Q: The target is Csm2, a CRISPR system protein from Mycobacterium tuberculosis.

Target sequence: MSVIQDDYVKQAEVIRGLPKKKNGFELTTTQLRVLLSLTAQLFDEAQQSANPTLPRQLKEKVQYLRVRFVYQSGREDAVKTFVRNAKLLEALEGIGDSRDGLLRFCRYMEALAAYKKYLDPKDK

Starting nanobody: QVQLVETGGGLVQPGGSLRLSCTASGFTFSGYNMNWVRQAPGKGLEWLSGIFYGGGITSYADSVKGRFTISRDNAKNTLYLQMNSLQPDDTAVYFCARARPFYIFGDLDGLDYWGQGTQVTVSS

Computed backbone of the complex, before any changes:
């Protein structure tokens, strides 16, 4: 709740501070796409749920999503820095069992991806 | 039913300008990233530009950057493409397309609904 602000699109400007290389960011669009694909499945499930409290199965998938983000961070230093600077692990933990919290996390991830592409349009 | 209808195509001389419009219905327009794509005679699809669902974040292919401007009016459910400095190789059918959530600008595989297209012909 407190980690992802109401204006999460403005919060996604944290991308500006990520490490740079010659013609863009060290974080690649391909690395970001991996995190997005992990997130997209949960977005669909959360939208289908009518309950403001996440079902146990979906809550467990959110907790597993955190593990997947830690794994990707361990593989790539650029991903680790991104996850830390955007406070993604904290944001995932702060979802708790809130449906709206999960949806906001997913939209924040989408805004981060859009902003990265805006600032680094040639990257794949 | 999701509907996207492009208008504004036509014949224009080299160096001229056109403004394309795409009117959307059957979905919450303001919740989706939107894109322009073109197909020149005998060629494959070329992604041109995308715009974030809230507006304000845009992306462009190198071939059109600086000449084309994407915009949207969420109150009118309408997407626009302002095309300036048109050249004969801009001759194509221009499509409006909706992006699935979590697809990055430039990823044609993420465009789930397409209009029928509008012809733009740049010729002396």
């Amino acid at each position: 709740m407190s980690v992802i602000q109401d204006d999460y699109v403005k919060q996604a400007e944290v991308i500006r501070g990520l490490p740079k290389k010659k013609n863009g960011f060290e974080l690649t669009t391909t690395q970001l796409r991996v995190l997005l694909s992990l997130t997209a499945q949960l977005f669909d499930e959360a939208q289908q749920s009518a309950n403001p409290t996440l079902p146990r199965q979906l809550k467990e998938k959110v907790q597993y999503l955190r593990v997947r983000f830690v794994y990707q961070s361990g593989r790539e230093d650029a991903v680790k820095t991104f996850v830390r600077n955007a406070k993604l692990l904290e944001a995932l933990e702060g979802i708790g069992d809130s449906r709206d919290g999960l949806l906001r996390f997913c939209r924040y991830m989408e805004a981060l991806a859009a902003y990265k592409k805006y600032l680094d349009p040639k990257d794949k | 039913q999701v509907q996207l209808v492009e208008t504004g195509g036509g014949l224009v001389q080299p160096g001229g300008s056109l403004r394309l419009s795409c009117t959307a219905s059957g979905f919450t327009f303001s919740g989706y990233n939107m894109n322009w794509v073109r197909q020149a005679p005998g060629k494959g699809l070329e992604w041109l530009s995308g715009i974030f669902y809230g507006g304000g974040i845009t992306s462009y292919a190198d071939s059109v950057k600086g000449r084309f401007t994407i915009s949207r009016d969420n109150a009118k459910n309408t997407l626009y493409l302002q095309m300036n400095s048109l050249q004969p190789d801009d001759t194509a059918v221009y499509f409006c397309a909706r992006a699935r959530p979590f697809y990055i600008f430039g990823d044609l595989d993420g465009l789930d609904y397409w209009g029928q297209g509008t012809q733009v012909t740049v010729s002396s």

A: All structures and binding effects here are computed predictions, not experimental measurements.

Q: The first round is I104L in the binder's CDR3, numbering sequentially along each chain. What happens?

A: I104 rests against target T29, R33, L36 and K117. With leucine, the modelled interaction is about as strong, so the starting nanobody remains the working design. L104 trades target T29 for A113, apparently an even exchange between similar hydrophobic side chains.

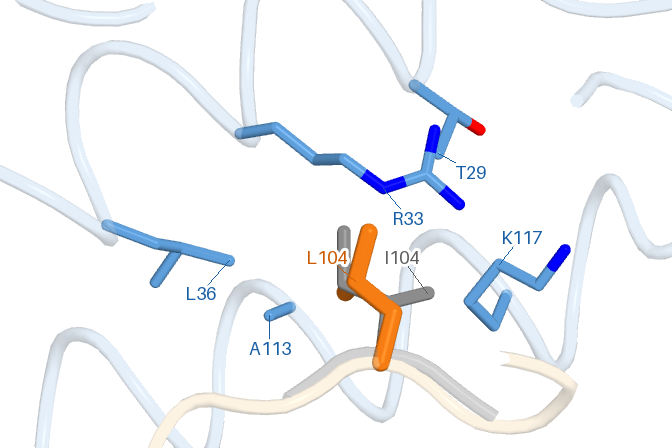
I104L beside target T29, R33, L36, A113 and K117, with the old side chain gray, the new one orange and target residues blue. Here and below, any dashes link polar atoms that lie close in one sampled model; some don't hold up in repeat predictions, and the text doesn't count them.

Q: What about G31N, F102L and I104L together?

A: G31, in CDR1, grazes target R107. F102, in CDR3, contacts target L36, T39, A40, F43, C106 and E110, with a backbone hydrogen bond to E110, and I104 sits as before. The modelled interaction gets much stronger, and all three mutations enter the working design.

N31 makes a backbone hydrogen bond to target R107. L102 keeps the E110 bond and swaps target L36 for M109, while L104 swaps target K117 for A113. Leucine at 102 may fit between the target helices better than a ring, but no mutation can be credited alone.

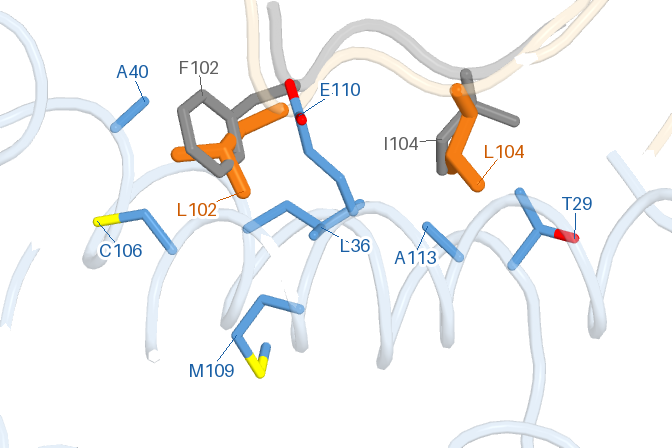
F102L and I104L with target T29, L36, A40, C106, M109, E110 and A113.

Q: How do N31G, N33S and L104I fare?

A: N31 has its backbone bond to target R107, N33 has no steady target contact, and L104 touches target T29, R33, L36 and A113. This combination weakens the modelled interaction and is dropped. G31 keeps the bond, but I104 loses target A113 and binder F105 loses target A114. Looser CDR3 packing could contribute, though the mutations cannot be separated.

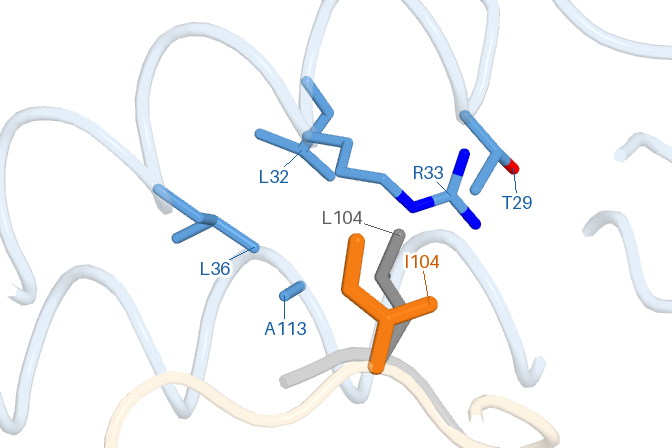
L104I with target T29, L32, R33, L36 and A113.

Q: Binder P101, in CDR3, leans on target F43. What does P101A do?

A: The modelled interaction gets much weaker, so proline stays. Alanine still reaches F43, but binder L104 loses target R33, and binder I57 shifts from target Y118 to A111. These distant changes suggest that proline's rigid ring helps position the loop, and that alanine offers nothing to compensate.

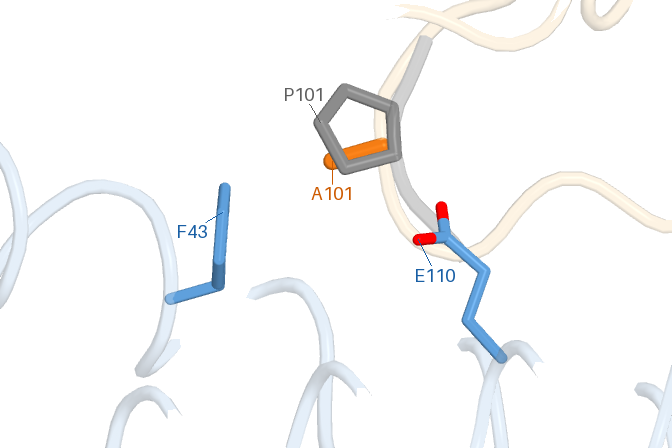
P101A with target F43 and E110.

Q: And L104Q, where leucine lies against target T29, R33, L36 and A113?

A: A weaker modelled interaction results, and leucine is retained. Glutamine hydrogen-bonds to the backbone of target T29 and touches L32 and L36, but gives up R33 and A113. This patch probably suits a hydrophobic side chain better than an amide, which is costly to remove from water.

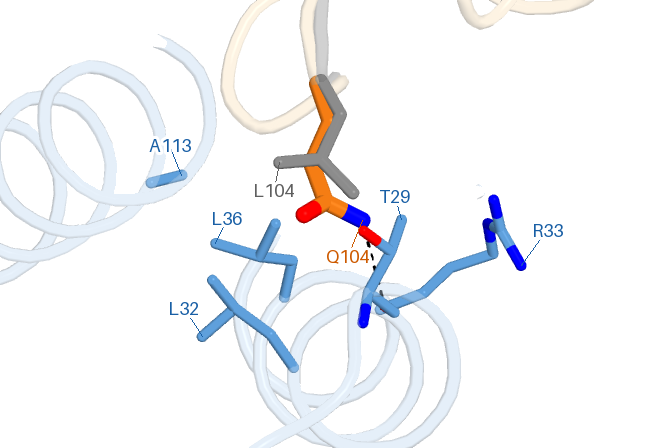
L104Q with target T29, L32, R33, L36 and A113.

Q: Binder N31 bonds through its backbone to target R107. What comes of N31D?

A: The modelled interaction is essentially unchanged, and N31 stays. Aspartate forms a salt bridge with R107, and binder R100 gains one with target D44. However, binder Y53 leaves R107, and binder F105 leaves target A114 and K117, so the lost packing may cancel the new charge pairs.

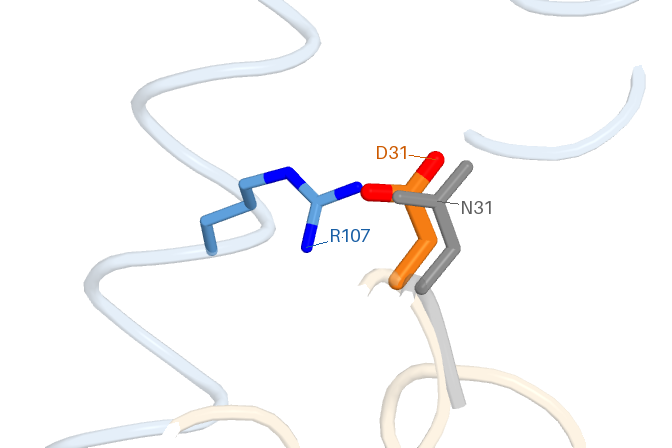
N31D with target R107.

Q: What happens with P101N, replacing the proline beside target F43?

A: It makes the modelled interaction much weaker and is discarded. Asparagine keeps F43 and adds hydrogen bonds to target D44 and Q47. Yet binder F52, I57 and L102 lose target A114, Y118 and M109, respectively. The new bonds apparently cannot make up for a less favorable seating without proline.

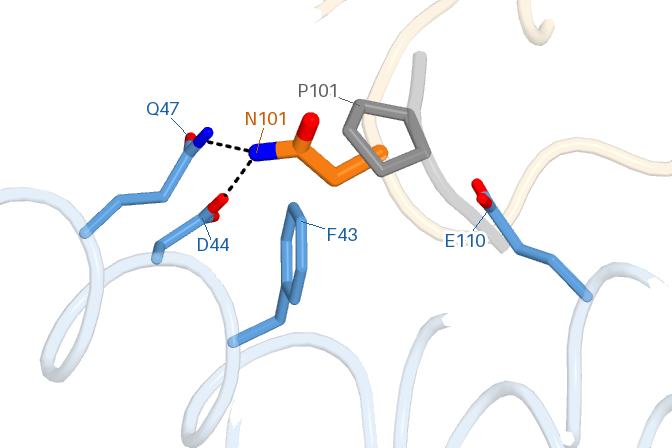
P101N with target F43, D44, Q47 and E110.

Q: And P101R, at that same contact with target F43?

A: The modelled interaction gets slightly stronger, so R101 joins the working design. Arginine keeps F43 and forms a salt bridge with target E110, although it lies near the like charge of target R107. Binder Y53 gains a hydrogen bond to E110, while binder N31 and Y53 lose R107 and L102 loses target M109. A long stem with a positive tip may just outweigh the loss of proline.

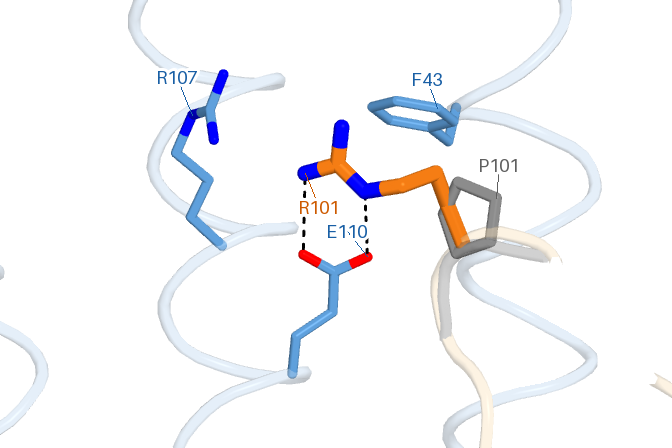
P101R with target F43, R107 and E110.

Q: Binder R101 now spans target F43 and E110. What does R101W do?

A: The modelled interaction becomes much weaker, and arginine stays. No reliable binding arrangement is predicted, so there are no new contacts to interpret. Tryptophan cannot form the salt bridge and may be too bulky, but that is conjecture.

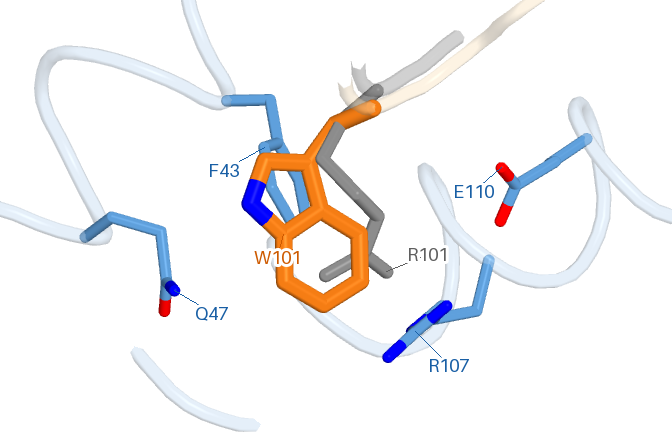
R101W with target F43, Q47, R107 and E110.

Q: What about G54L in CDR2?

A: G54 has no lasting contact with the target. Leucine strengthens the modelled interaction slightly and is carried forward. It only brushes target Y8 and V9. Meanwhile, binder N31 gains backbone and side-chain hydrogen bonds to target R107, as F52 loses its contact and Y53 its hydrogen bond with target E110. The benefit may be indirect, through a shift in the loops.

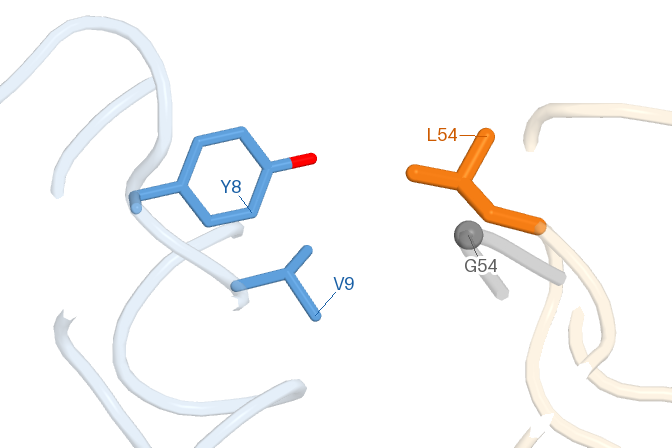
G54L with target Y8 and V9.

Q: Its CDR2 neighbor Y53 hydrogen-bonds to target Y8 and lies against R107 and E110. How does Y53Q compare?

A: The modelled interaction holds about level, leaving tyrosine in place. Glutamine hydrogen-bonds to target E110 instead, and binder D62 gains a salt bridge with target K122, but binder N31 loses its hold on R107. Gains and losses seem to balance.

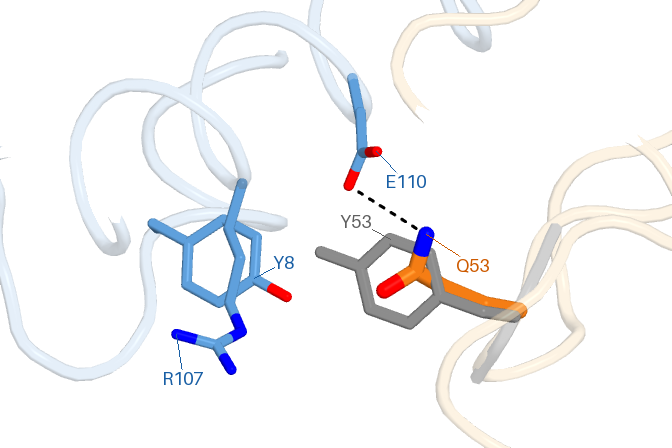
Y53Q with target Y8, R107 and E110.

Q: What does R101K do, given arginine's contacts with target F43 and R107 and its salt bridge to E110?

A: With lysine the modelled interaction gets weaker, so arginine remains. K101 keeps F43 and the salt bridge, but binder residues 101, 31 and 53 all stop packing against R107, and N31 loses its backbone bond there. Despite a new hydrogen bond from Y53 to R107, this suggests that arginine's broad, flat tip supplies something beyond charge.

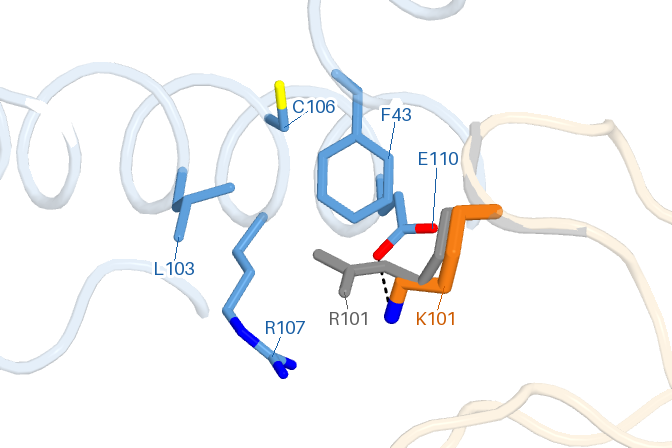
R101K with target F43, L103, C106, R107 and E110.

Q: And A99L, at a CDR3 position with no steady target contact?

A: The modelled interaction gets stronger, and L99 enters the working design. Leucine makes no steady contact either, and binder N31 loses some packing against target R107, so the contacts do not explain the gain. Leucine might support the loop from within.

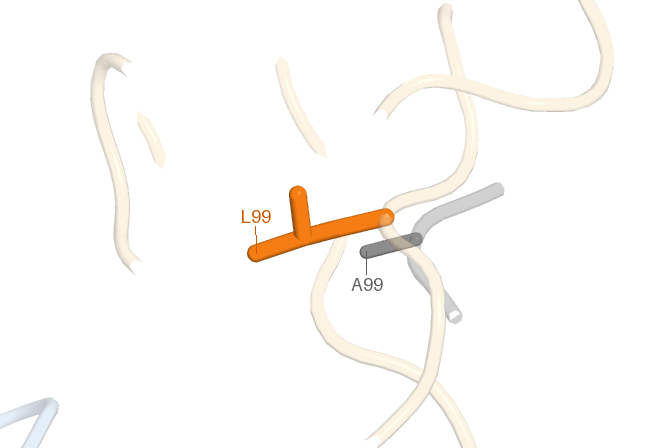
A99L, with no target residue close enough to be drawn.

Q: Binder L104 currently touches target R33, L36, A113 and K117. What follows from L104F?

A: There is little change in the modelled interaction, and leucine stays. The ring adds target T29, L32 and K116 while leaving K117. Binder N31 loses a hydrogen bond to target R107, and binder F105 loses its backbone bond to K117. The patch seems to tolerate a larger hydrophobic group without rewarding it.

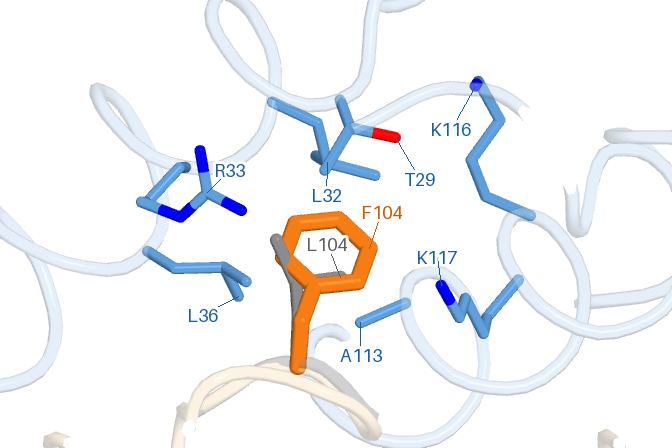
L104F with target T29, L32, R33, L36, A113, K116 and K117.

Q: What about a round combining F52I, R101K and F105Q?

A: F52, in CDR2, covers target V9, E110, A111 and A114, and R101 engages target F43 and E110. F105, in CDR3, touches target A114 and K117, with a backbone bond to the latter. The modelled interaction weakens, and none of the mutations is kept.

I52 retains only A111 and A114, K101 keeps the salt bridge, and Q105 hardly reaches K117. Since R101K was unfavorable alone, the missing rings cannot be blamed with confidence.

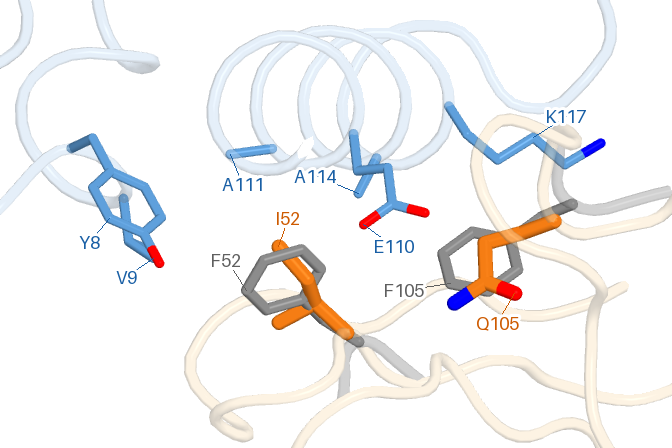
F52I and F105Q with target Y8, V9, E110, A111, A114 and K117.

Q: How do S59Y and F105M fare together?

A: S59, in CDR2, touches target K117, while F105 engages target A114 and K117. The pair gives a slightly stronger modelled interaction and joins the working design. Y59 hydrogen-bonds to the backbone of target A114 and lies along A114, K117 and Y118, whereas M105 only skims K117. Tyrosine may take over the surface that phenylalanine vacates, though neither mutation is tested alone.

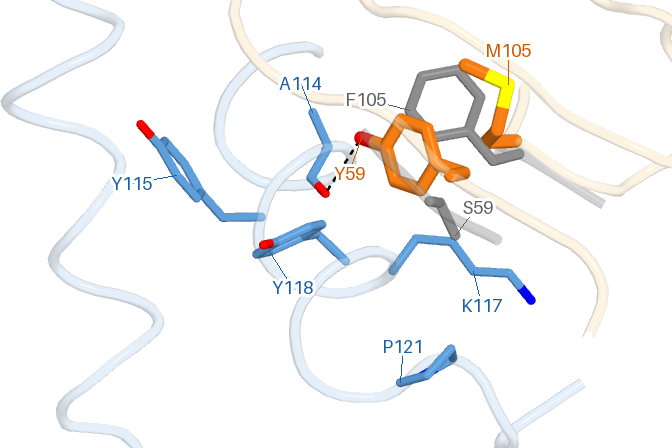
S59Y and F105M with target A114, Y115, K117, Y118 and P121.

Q: And N31G, Y59S and L104I?

A: N31 hydrogen-bonds to target R107, Y59 has the contacts just described, and L104 touches target T29, R33, L36 and A113. The modelled interaction stays about the same, and the working design stands.

G31 loses R107, S59 touches only target K117 and bonds to its backbone, and I104 loses A113. New contacts from binder W47 to K117, and from binder F52 and Y53 to target E110, may compensate. None of the replaced residues appears indispensable.

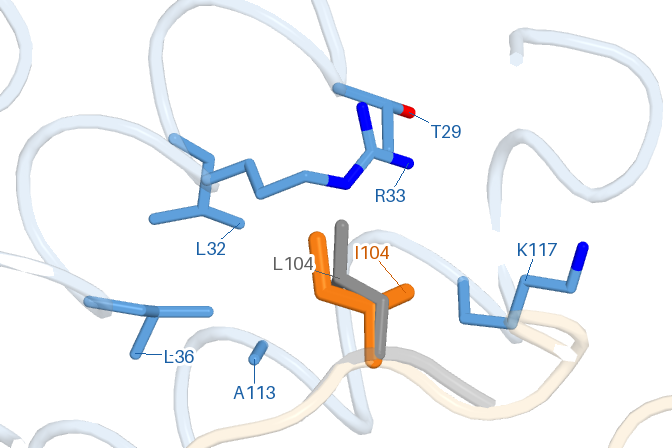
L104I with target T29, L32, R33, L36, A113 and K117.

Q: Which design is best overall?

A: It is the working design carrying G31N, G54L, S59Y, A99L, P101R, F102L, I104L and F105M. Its modelled interaction is much stronger than the starting nanobody's, and its interface is predicted with confidence.

Final sequence: QVQLVETGGGLVQPGGSLRLSCTASGFTFSNYNMNWVRQAPGKGLEWLSGIFYLGGITYYADSVKGRFTISRDNAKNTLYLQMNSLQPDDTAVYFCARLRRLYLMGDLDGLDYWGQGTQVTVSS

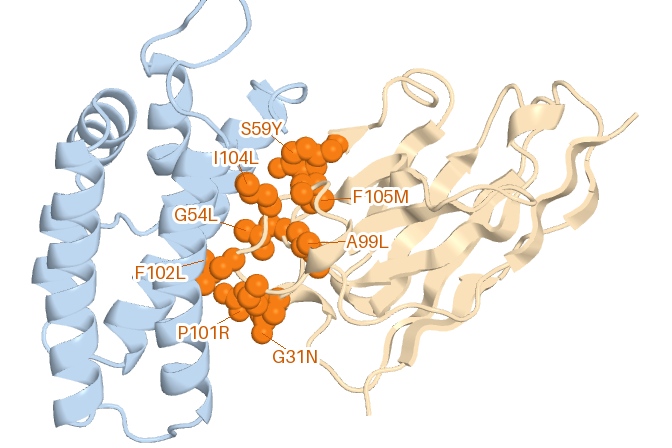
The final complex, with the target pale blue, the binder pale orange and side chains that differ from the start as orange spheres.

Q: What does this target want from a binder?

A: The predictions favor hydrophobic packing against its helices, flanked by charge pairs. In CDR3, L102 sits among target T39, A40, F43 and C106, with its backbone bonded to E110. Position 104 suits leucine, isoleucine or phenylalanine beside target L36, and binder D107 pairs with target R33. At 101, arginine does best, reaching target F43 and E110, with proline close behind.

In CDR2, F52, I57 and Y59 cover the target helix from A111 to Y118, while Y53 bonds to target Y8. Binder N31 bonds to target R107, although it appears replaceable, and framework D62 pairs with target K122. Leucine is favored at binder position 99, and slightly at 54, despite little or no direct contact.

The predictions disfavor alanine, asparagine, tryptophan and, less severely, lysine at 101, as well as glutamine at 104. An added hydrogen bond or salt bridge often brings no predicted gain when packing is lost elsewhere.